Client: The target is hemerythrin from Terrisporobacter, perhaps only one domain of it, with this sequence: MSGIELLMTEHKYVSRMLVVMRNACLNFMDNKKIDYDDFTKMIDFVKNFADNHHHKKEEIFLFNKMVEHLGETGKNVITHGMLVEHDLGRNYMRNLEEALNKYKNGDNEAGLDIIANAISYATLLENHIHKEDNVIFNFANRSLKEDVLQVIDKECFEYEEKNSSIREENIGILNFLEEKYI
The starting binder is a nanobody, numbered sequentially along the chain shown: QVQLVESGGGLVQPGGSLRLSCAASGFTFSSYGMGWFRQDPGKEREFVAALYFRYNVAAYADSVKGRFTISRDNAKNTLYLQMNNPKPEDTAVYYCARIKGYGYKVKVEDYGYWGQGTQVTVSS
Where does it sit?

Consultant: Mostly on helices, around the target's S15, R16, V19, R22, N23, L26, N27, D30 and E126, with Y181 and I182 at the chain's end. It is a greasy strip edged with charge. On the binder, Y52, R54, Y55 and V57 in CDR2 cover the S15 to R22 stretch and E126, while Y104, K105 and V106 in CDR3 reach N23, Y181 and I182. Structures and rankings here are all computed, not measured, so any effect on binding is a forecast that may be wrong.

Client: Start with Y52W plus Y55E. Y52 packs on the target's V19 and R22 and hydrogen-bonds to R22. Y55 covers L18, V19, R22, A122 and E126, hydrogen-bonds to R22, and its backbone bonds to E126. What does the mutant do?

Consultant: It ranks lower, so the start remains the running best. The model can't settle how the mutant sits, leaving no new contacts to read. One likely problem is charge: a glutamate at 55 would sit near the target's own E126.

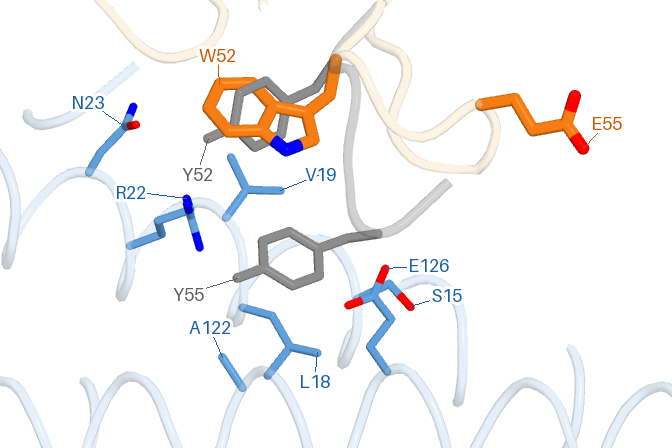
Y52W and Y55E laid onto the earlier design's pose, with old side chains gray, new ones orange and target residues including V19, R22 and E126 blue. These views use one predicted model apiece and draw its polar contacts as dashes; the description keeps to bonds found in a majority of the models.

Client: And Y52W with Y104Q? Y104 packs on the target's V19 and I182, and its backbone hydrogen-bonds to N23.

Consultant: This mutant is also expected to be a weaker binder than the start, which stays in place. Its pose is uncertain too. Glutamine is polar and lacks an aromatic ring, so it probably suits greasy V19 and I182 less well, though Y52W may share the blame.

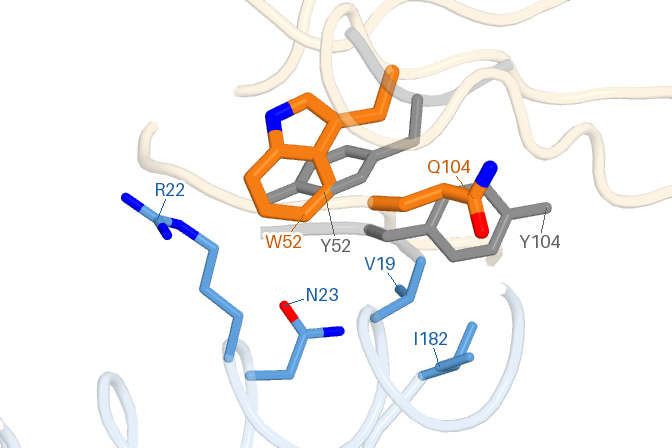
Y52W and Y104Q, with the target's V19, R22, N23 and I182.

Client: Try G103T and Y104A. G103 only grazes the target's N23 and L26; Y104 has the contacts just described.

Consultant: The pair ranks lower, and the start is kept. No dependable placement comes out of the prediction. Alanine is much smaller than tyrosine, so cover over V19 and I182 has probably shrunk. What threonine does at 103 can't be separated from that.

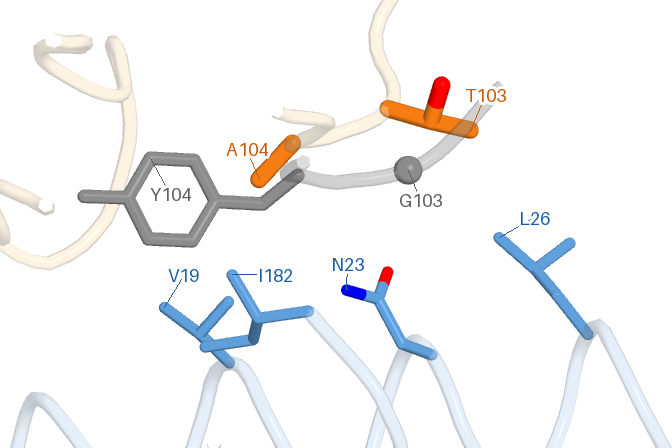
G103T and Y104A, with the target's V19, N23, L26 and I182.

Client: Back in CDR2, consider R54G and V57Y. R54 packs on the target's R22, a like charge, but forms a salt bridge with E126. V57 packs on S15, R16 and V19.

Consultant: Expect a weaker binder; the running best is unchanged. The modelled pose is too unsure to give contacts. Glycine has no side chain to pair with E126, which may explain part of the drop, and tyrosine is far bulkier than the valine it replaces.

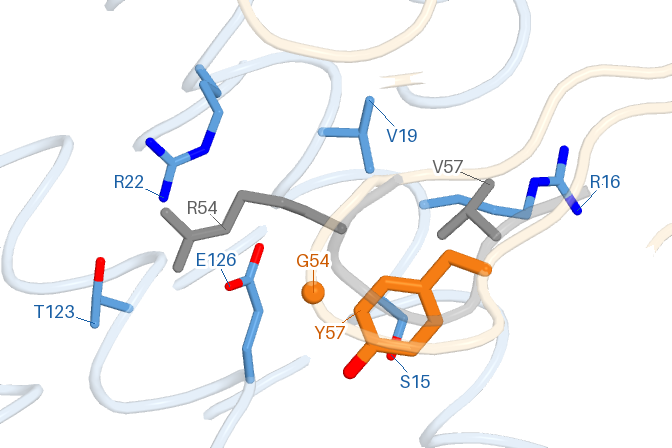
R54G and V57Y, with target residues including S15, R16, V19, R22 and E126.

Client: What about V57L with Y104L, two greasy replacements at positions already described?

Consultant: Greasy or not, the mutant ranks below the start, which carries on. Again the prediction commits to no pose. Leucine at 104 keeps the oil but loses the aromatic ring, a possible reason; the share due to V57L is unknown.

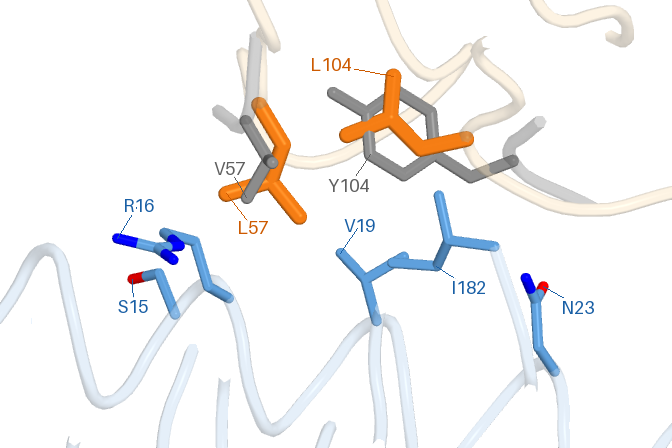
V57L and Y104L laid onto the earlier design's pose, with the target's S15, R16, V19, N23 and I182.

Client: Then Y52L and Y104F. At 104 only the hydroxyl goes; at 52 the whole aromatic ring does.

Consultant: A lower rank once more, and no change to the running best. Where the mutant would sit is unclear. Leucine can't replace tyrosine's hydrogen bond to the target's R22, so Y52L is a plausible culprit, but this pair can't prove it.

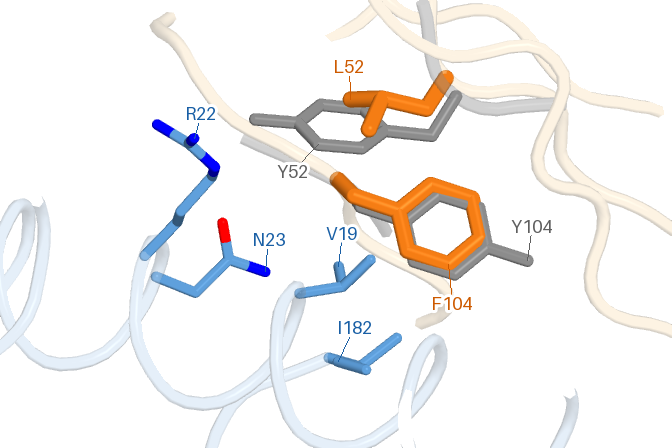
Y52L and Y104F, with the target's V19, R22, N23 and I182.

Client: Y55R and V106L? Y55 has its broad contacts around the target's R22 and E126, and V106 packs on I182.

Consultant: The prediction favors the start over this mutant, so neither mutation is kept. Its contacts can't be read with any confidence. Arginine might attract E126, but it also brings a positive charge close to the target's R22, and that may cancel the benefit.

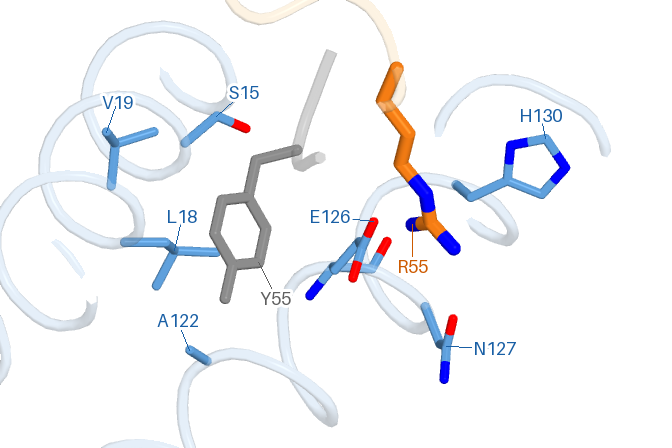
Y55R laid onto the earlier design's pose, with target residues including L18, V19, A122 and E126.

Client: Now R54Y with Y55F. The first removes the positive charge beside the target's E126; the second removes only a hydroxyl.

Consultant: The mutant is expected to be a weaker binder, and the start holds its place. The model offers no trustworthy pose. Losing the charge that pairs with E126 is a reasonable suspect, as is losing the Y55 hydroxyl near R22.

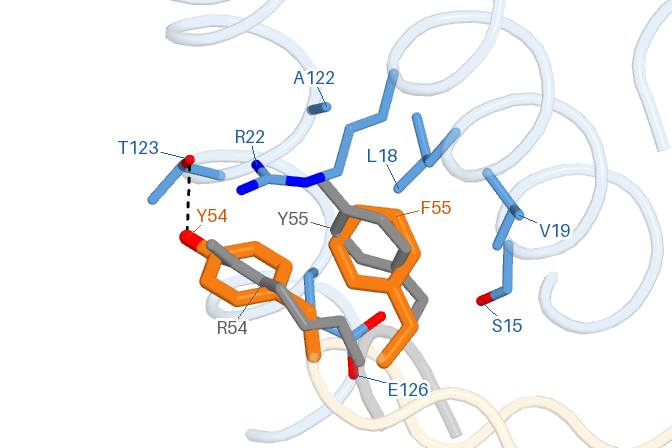
R54Y and Y55F, with target residues including V19, R22, A122 and E126.

Client: Y52S and Y55S swap two large aromatics for two small polar residues. Between them, those tyrosines cover V19, R22 and E126 on the target.

Consultant: That ranks lower as well, with the start still the running best. No firm pose emerges. Two rings lost at once probably leave much of V19 and its surroundings uncovered, but the pair doesn't show which loss matters more.

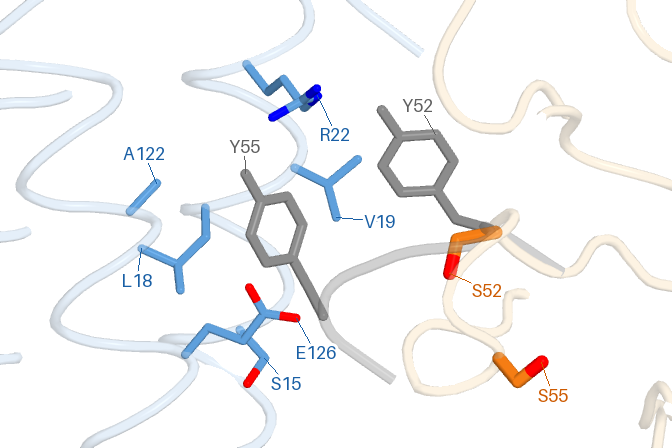
Y52S and Y55S laid onto the earlier design's pose, with target residues including L18, V19, R22 and E126.

Client: At the tip of CDR3, take Y102N and G103K. Y102 touches the target's L26 only lightly, and G103 lightly meets N23 and L26.

Consultant: This mutant ranks higher and becomes the running best, so N102 and K103 carry forward. In the model, N102 packs on L26, while K103 packs on N23, L26 and N27, hydrogen-bonds to N27 and forms a salt bridge with D30. Y52 loses its hydrogen bond to R22. The likely gain is a positive charge meeting the target's negative D30, though the two mutations came together.

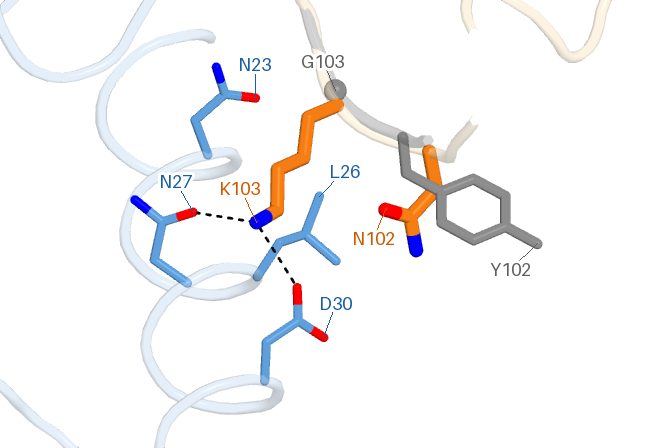
Y102N and G103K, with the target's N23, L26, N27 and D30.

Client: From there, Y55K and K103G. The second returns 103 to glycine, giving up the contacts with N27 and D30; the first replaces the tyrosine near R22 and E126.

Consultant: The mutant ranks far lower, and N102 and K103 stay in the running best. Its pose can't be pinned down. Losing the lysine that pairs with D30 fits the drop, and a new lysine at 55 would also lie near the target's positive R22.

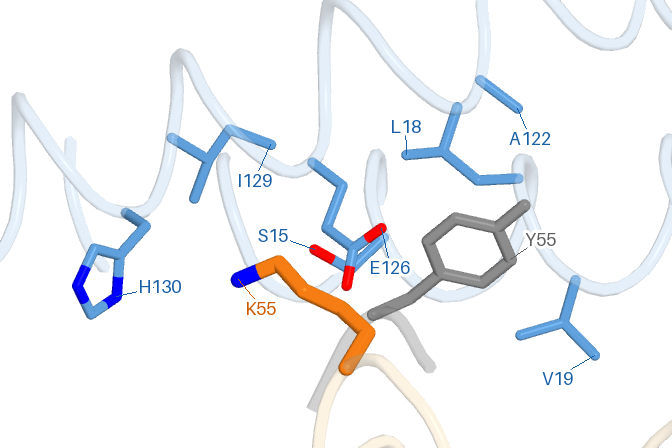
Y55K laid onto the earlier design's pose, with target residues including L18, V19, A122 and E126.

Client: Suppose the same tip turns acidic, with N102D and K103E. N102 packs on the target's L26, and K103 holds D30.

Consultant: It is expected to be a much weaker binder, so the running best is untouched. The prediction reaches no clear pose. Here the chemistry is simple: a glutamate at 103 would probably repel D30, where lysine attracts it.

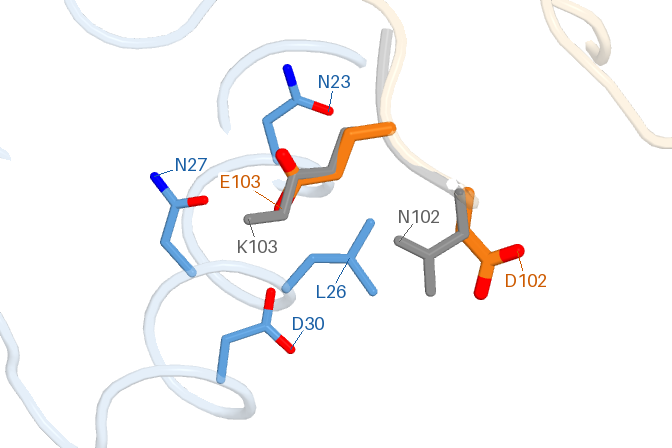
N102D and K103E laid onto the earlier design's pose, with the target's N23, L26, N27 and D30.

Client: Y52W and V57I look milder. Y52 now packs on the target's V19 and R22 without the hydrogen bond, and V57 still covers S15, R16 and V19.

Consultant: Mild on paper, yet the mutant ranks far lower and nothing carries forward. With no reliable pose, the contacts can't explain the size of the fall. Both side chains grow, so crowding is possible.

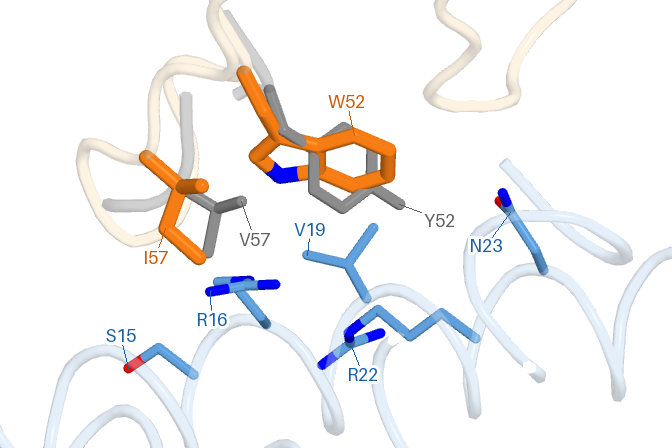
Y52W and V57I, with the target's S15, R16, V19, R22 and N23.

Client: Y104F again, this time with D110E. Y104 packs on the target's V19 and I182, with its backbone bonded to N23; D110 has no steady contact with the target.

Consultant: The mutant ranks higher, and F104 and E110 join the running best. F104 keeps every contact Y104 had, including the backbone bond, so the hydroxyl seems dispensable. E110 still has no steady contact, and K103 no longer packs on N27. The contacts don't really explain the gain, nor say which mutation brings it.

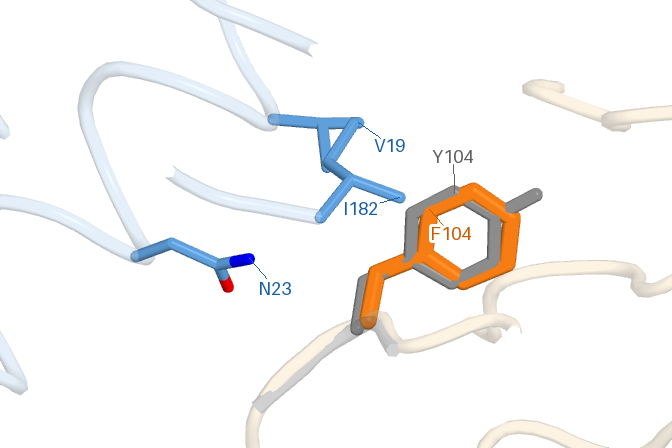
Y104F, with the target's V19, N23 and I182.

Client: Next, Y52P and Y55W. In this running best Y52 packs on the target's V19 and R22 and again hydrogen-bonds to R22; Y55 covers L18, V19, R22, A122 and E126, with a backbone bond to E126.

Consultant: A far lower rank, so both tyrosines stay. P52 has no steady contact with the target. W55 keeps the packing but not the backbone bond, and K103 packs on N27 again. The lost contacts at 52 probably weigh heavily, since proline is small and can't offer tyrosine's hydrogen bond.

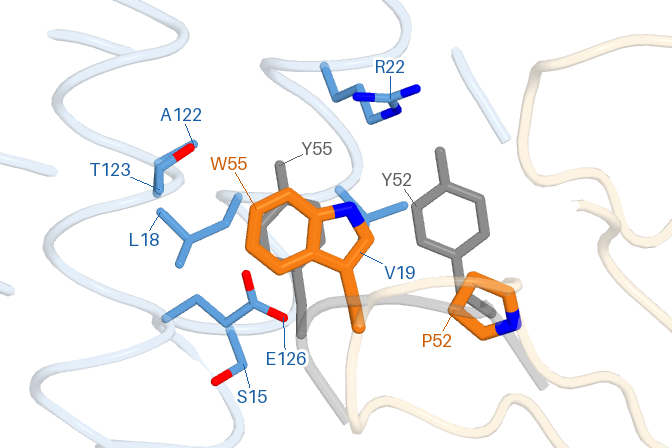
Y52P and Y55W, with target residues including V19, R22, A122 and E126.

Client: Y55L and V57L make both positions leucine. Y55 has the broad contacts just listed, and V57 packs on the target's S15, R16 and V19.

Consultant: This mutant is expected to be a much weaker binder, and the running best stands. L55 reaches only S15 and E126, and L57 keeps S15 and R16 but loses V19. Leucine is greasy but differs in shape from both old residues, and here the cover over V19 suffers.

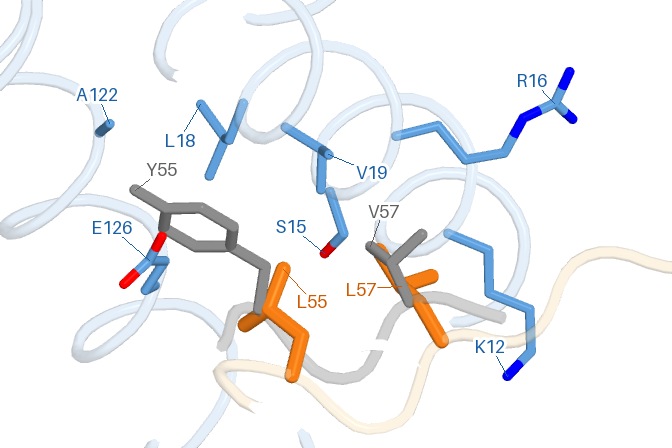
Y55L and V57L, with target residues including S15, R16, L18, V19 and E126.

Client: What of Y55T with K100A? The tyrosine again gives way to something small, and K100 has no steady contact with the target.

Consultant: It ranks higher, so T55 and A100 enter the running best. T55 packs only on E126, and A100 still touches nothing steadily. Fewer contacts with a better rank is a puzzle the contacts don't solve. Threonine is small and polar, which may be acceptable beside E126, but K100A could equally be behind the gain.

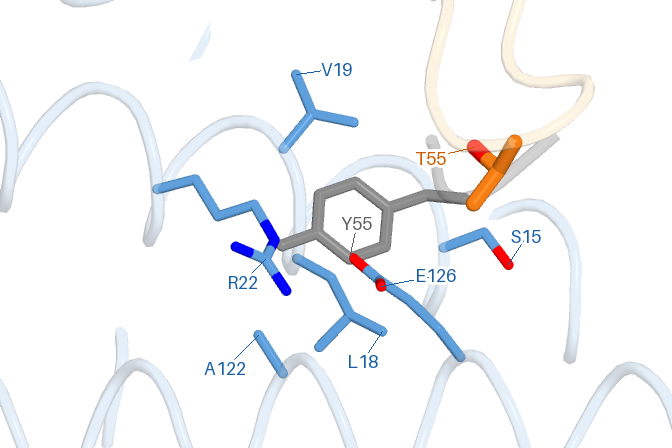
Y55T, with target residues including L18, V19, R22, A122 and E126.

Client: And V57L with N102E, on top of that? V57 packs on the target's S15, R16 and V19, and N102 on L26.

Consultant: The mutant ranks far lower, leaving V57 and N102 in the running best. No pose can be trusted. An acid at 102 suits greasy L26 poorly and adds negative charge to the region that holds D30, a likely though unproven reason.

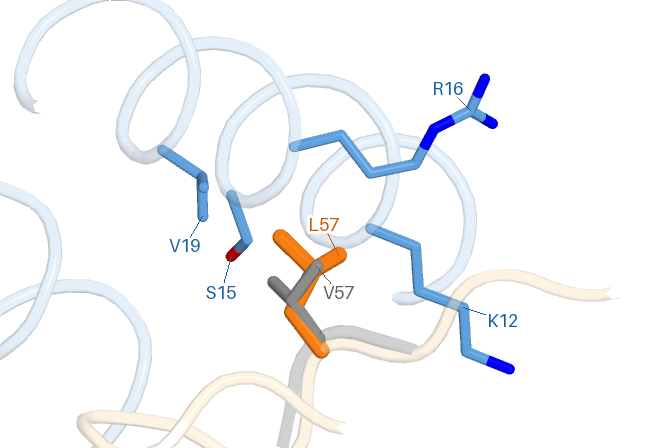
V57L laid onto the earlier design's pose, with the target's K12, S15, R16 and V19.

Client: So which design finishes on top?

Consultant: The one carrying Y55T, K100A, Y102N, G103K, Y104F and D110E, which ranks far higher than the start and has a confidently modelled interface. Its sequence is: QVQLVESGGGLVQPGGSLRLSCAASGFTFSSYGMGWFRQDPGKEREFVAALYFRTNVAAYADSVKGRFTISRDNAKNTLYLQMNNPKPEDTAVYYCARIAGNKFKVKVEEYGYWGQGTQVTVSS

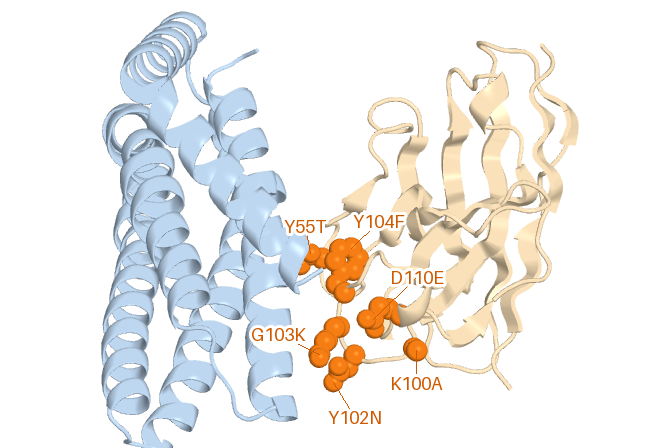
The whole final complex, target pale blue and binder pale orange, with side chains that differ from the start as orange spheres.

Client: What does this target want from a binder, then?

Consultant: The predictions favor a positive side chain at 103, where lysine reaches N27 and the target's acidic D30. Mutants with glycine or glutamate there rank far lower, though each has a second mutation. Beside it, asparagine at 102 rests on L26, and both mutants with an acid there fall far.

At 104 they favor an aromatic ring against V19 and I182. Phenylalanine serves in the final design, while glutamine, alanine and leucine appear only in lower-ranked mutants. Phenylalanine also fails once, alongside Y52L, so its partner matters.

In CDR2, keep Y52 and V57 over V19: every replacement tried at either ranks lower, always in company, so the case is consistent but not proven. R54 lies near both R22 and E126, and the two mutants that drop its charge rank lower. Position 55 is less clear. Threonine is accepted there, but serine, leucine, larger aromatics and charged residues all sit in mutants that lose, so small size alone is no guarantee.

K105, never varied, hydrogen-bonds to the backbone of Y181, and V106 packs on I182; the single mutant with leucine at 106 ranks lower. The gains that arrive with K100A and D110E can't be traced to contacts. Above all, the predictions advise against acids near D30 and E126, and against giving up cover over V19.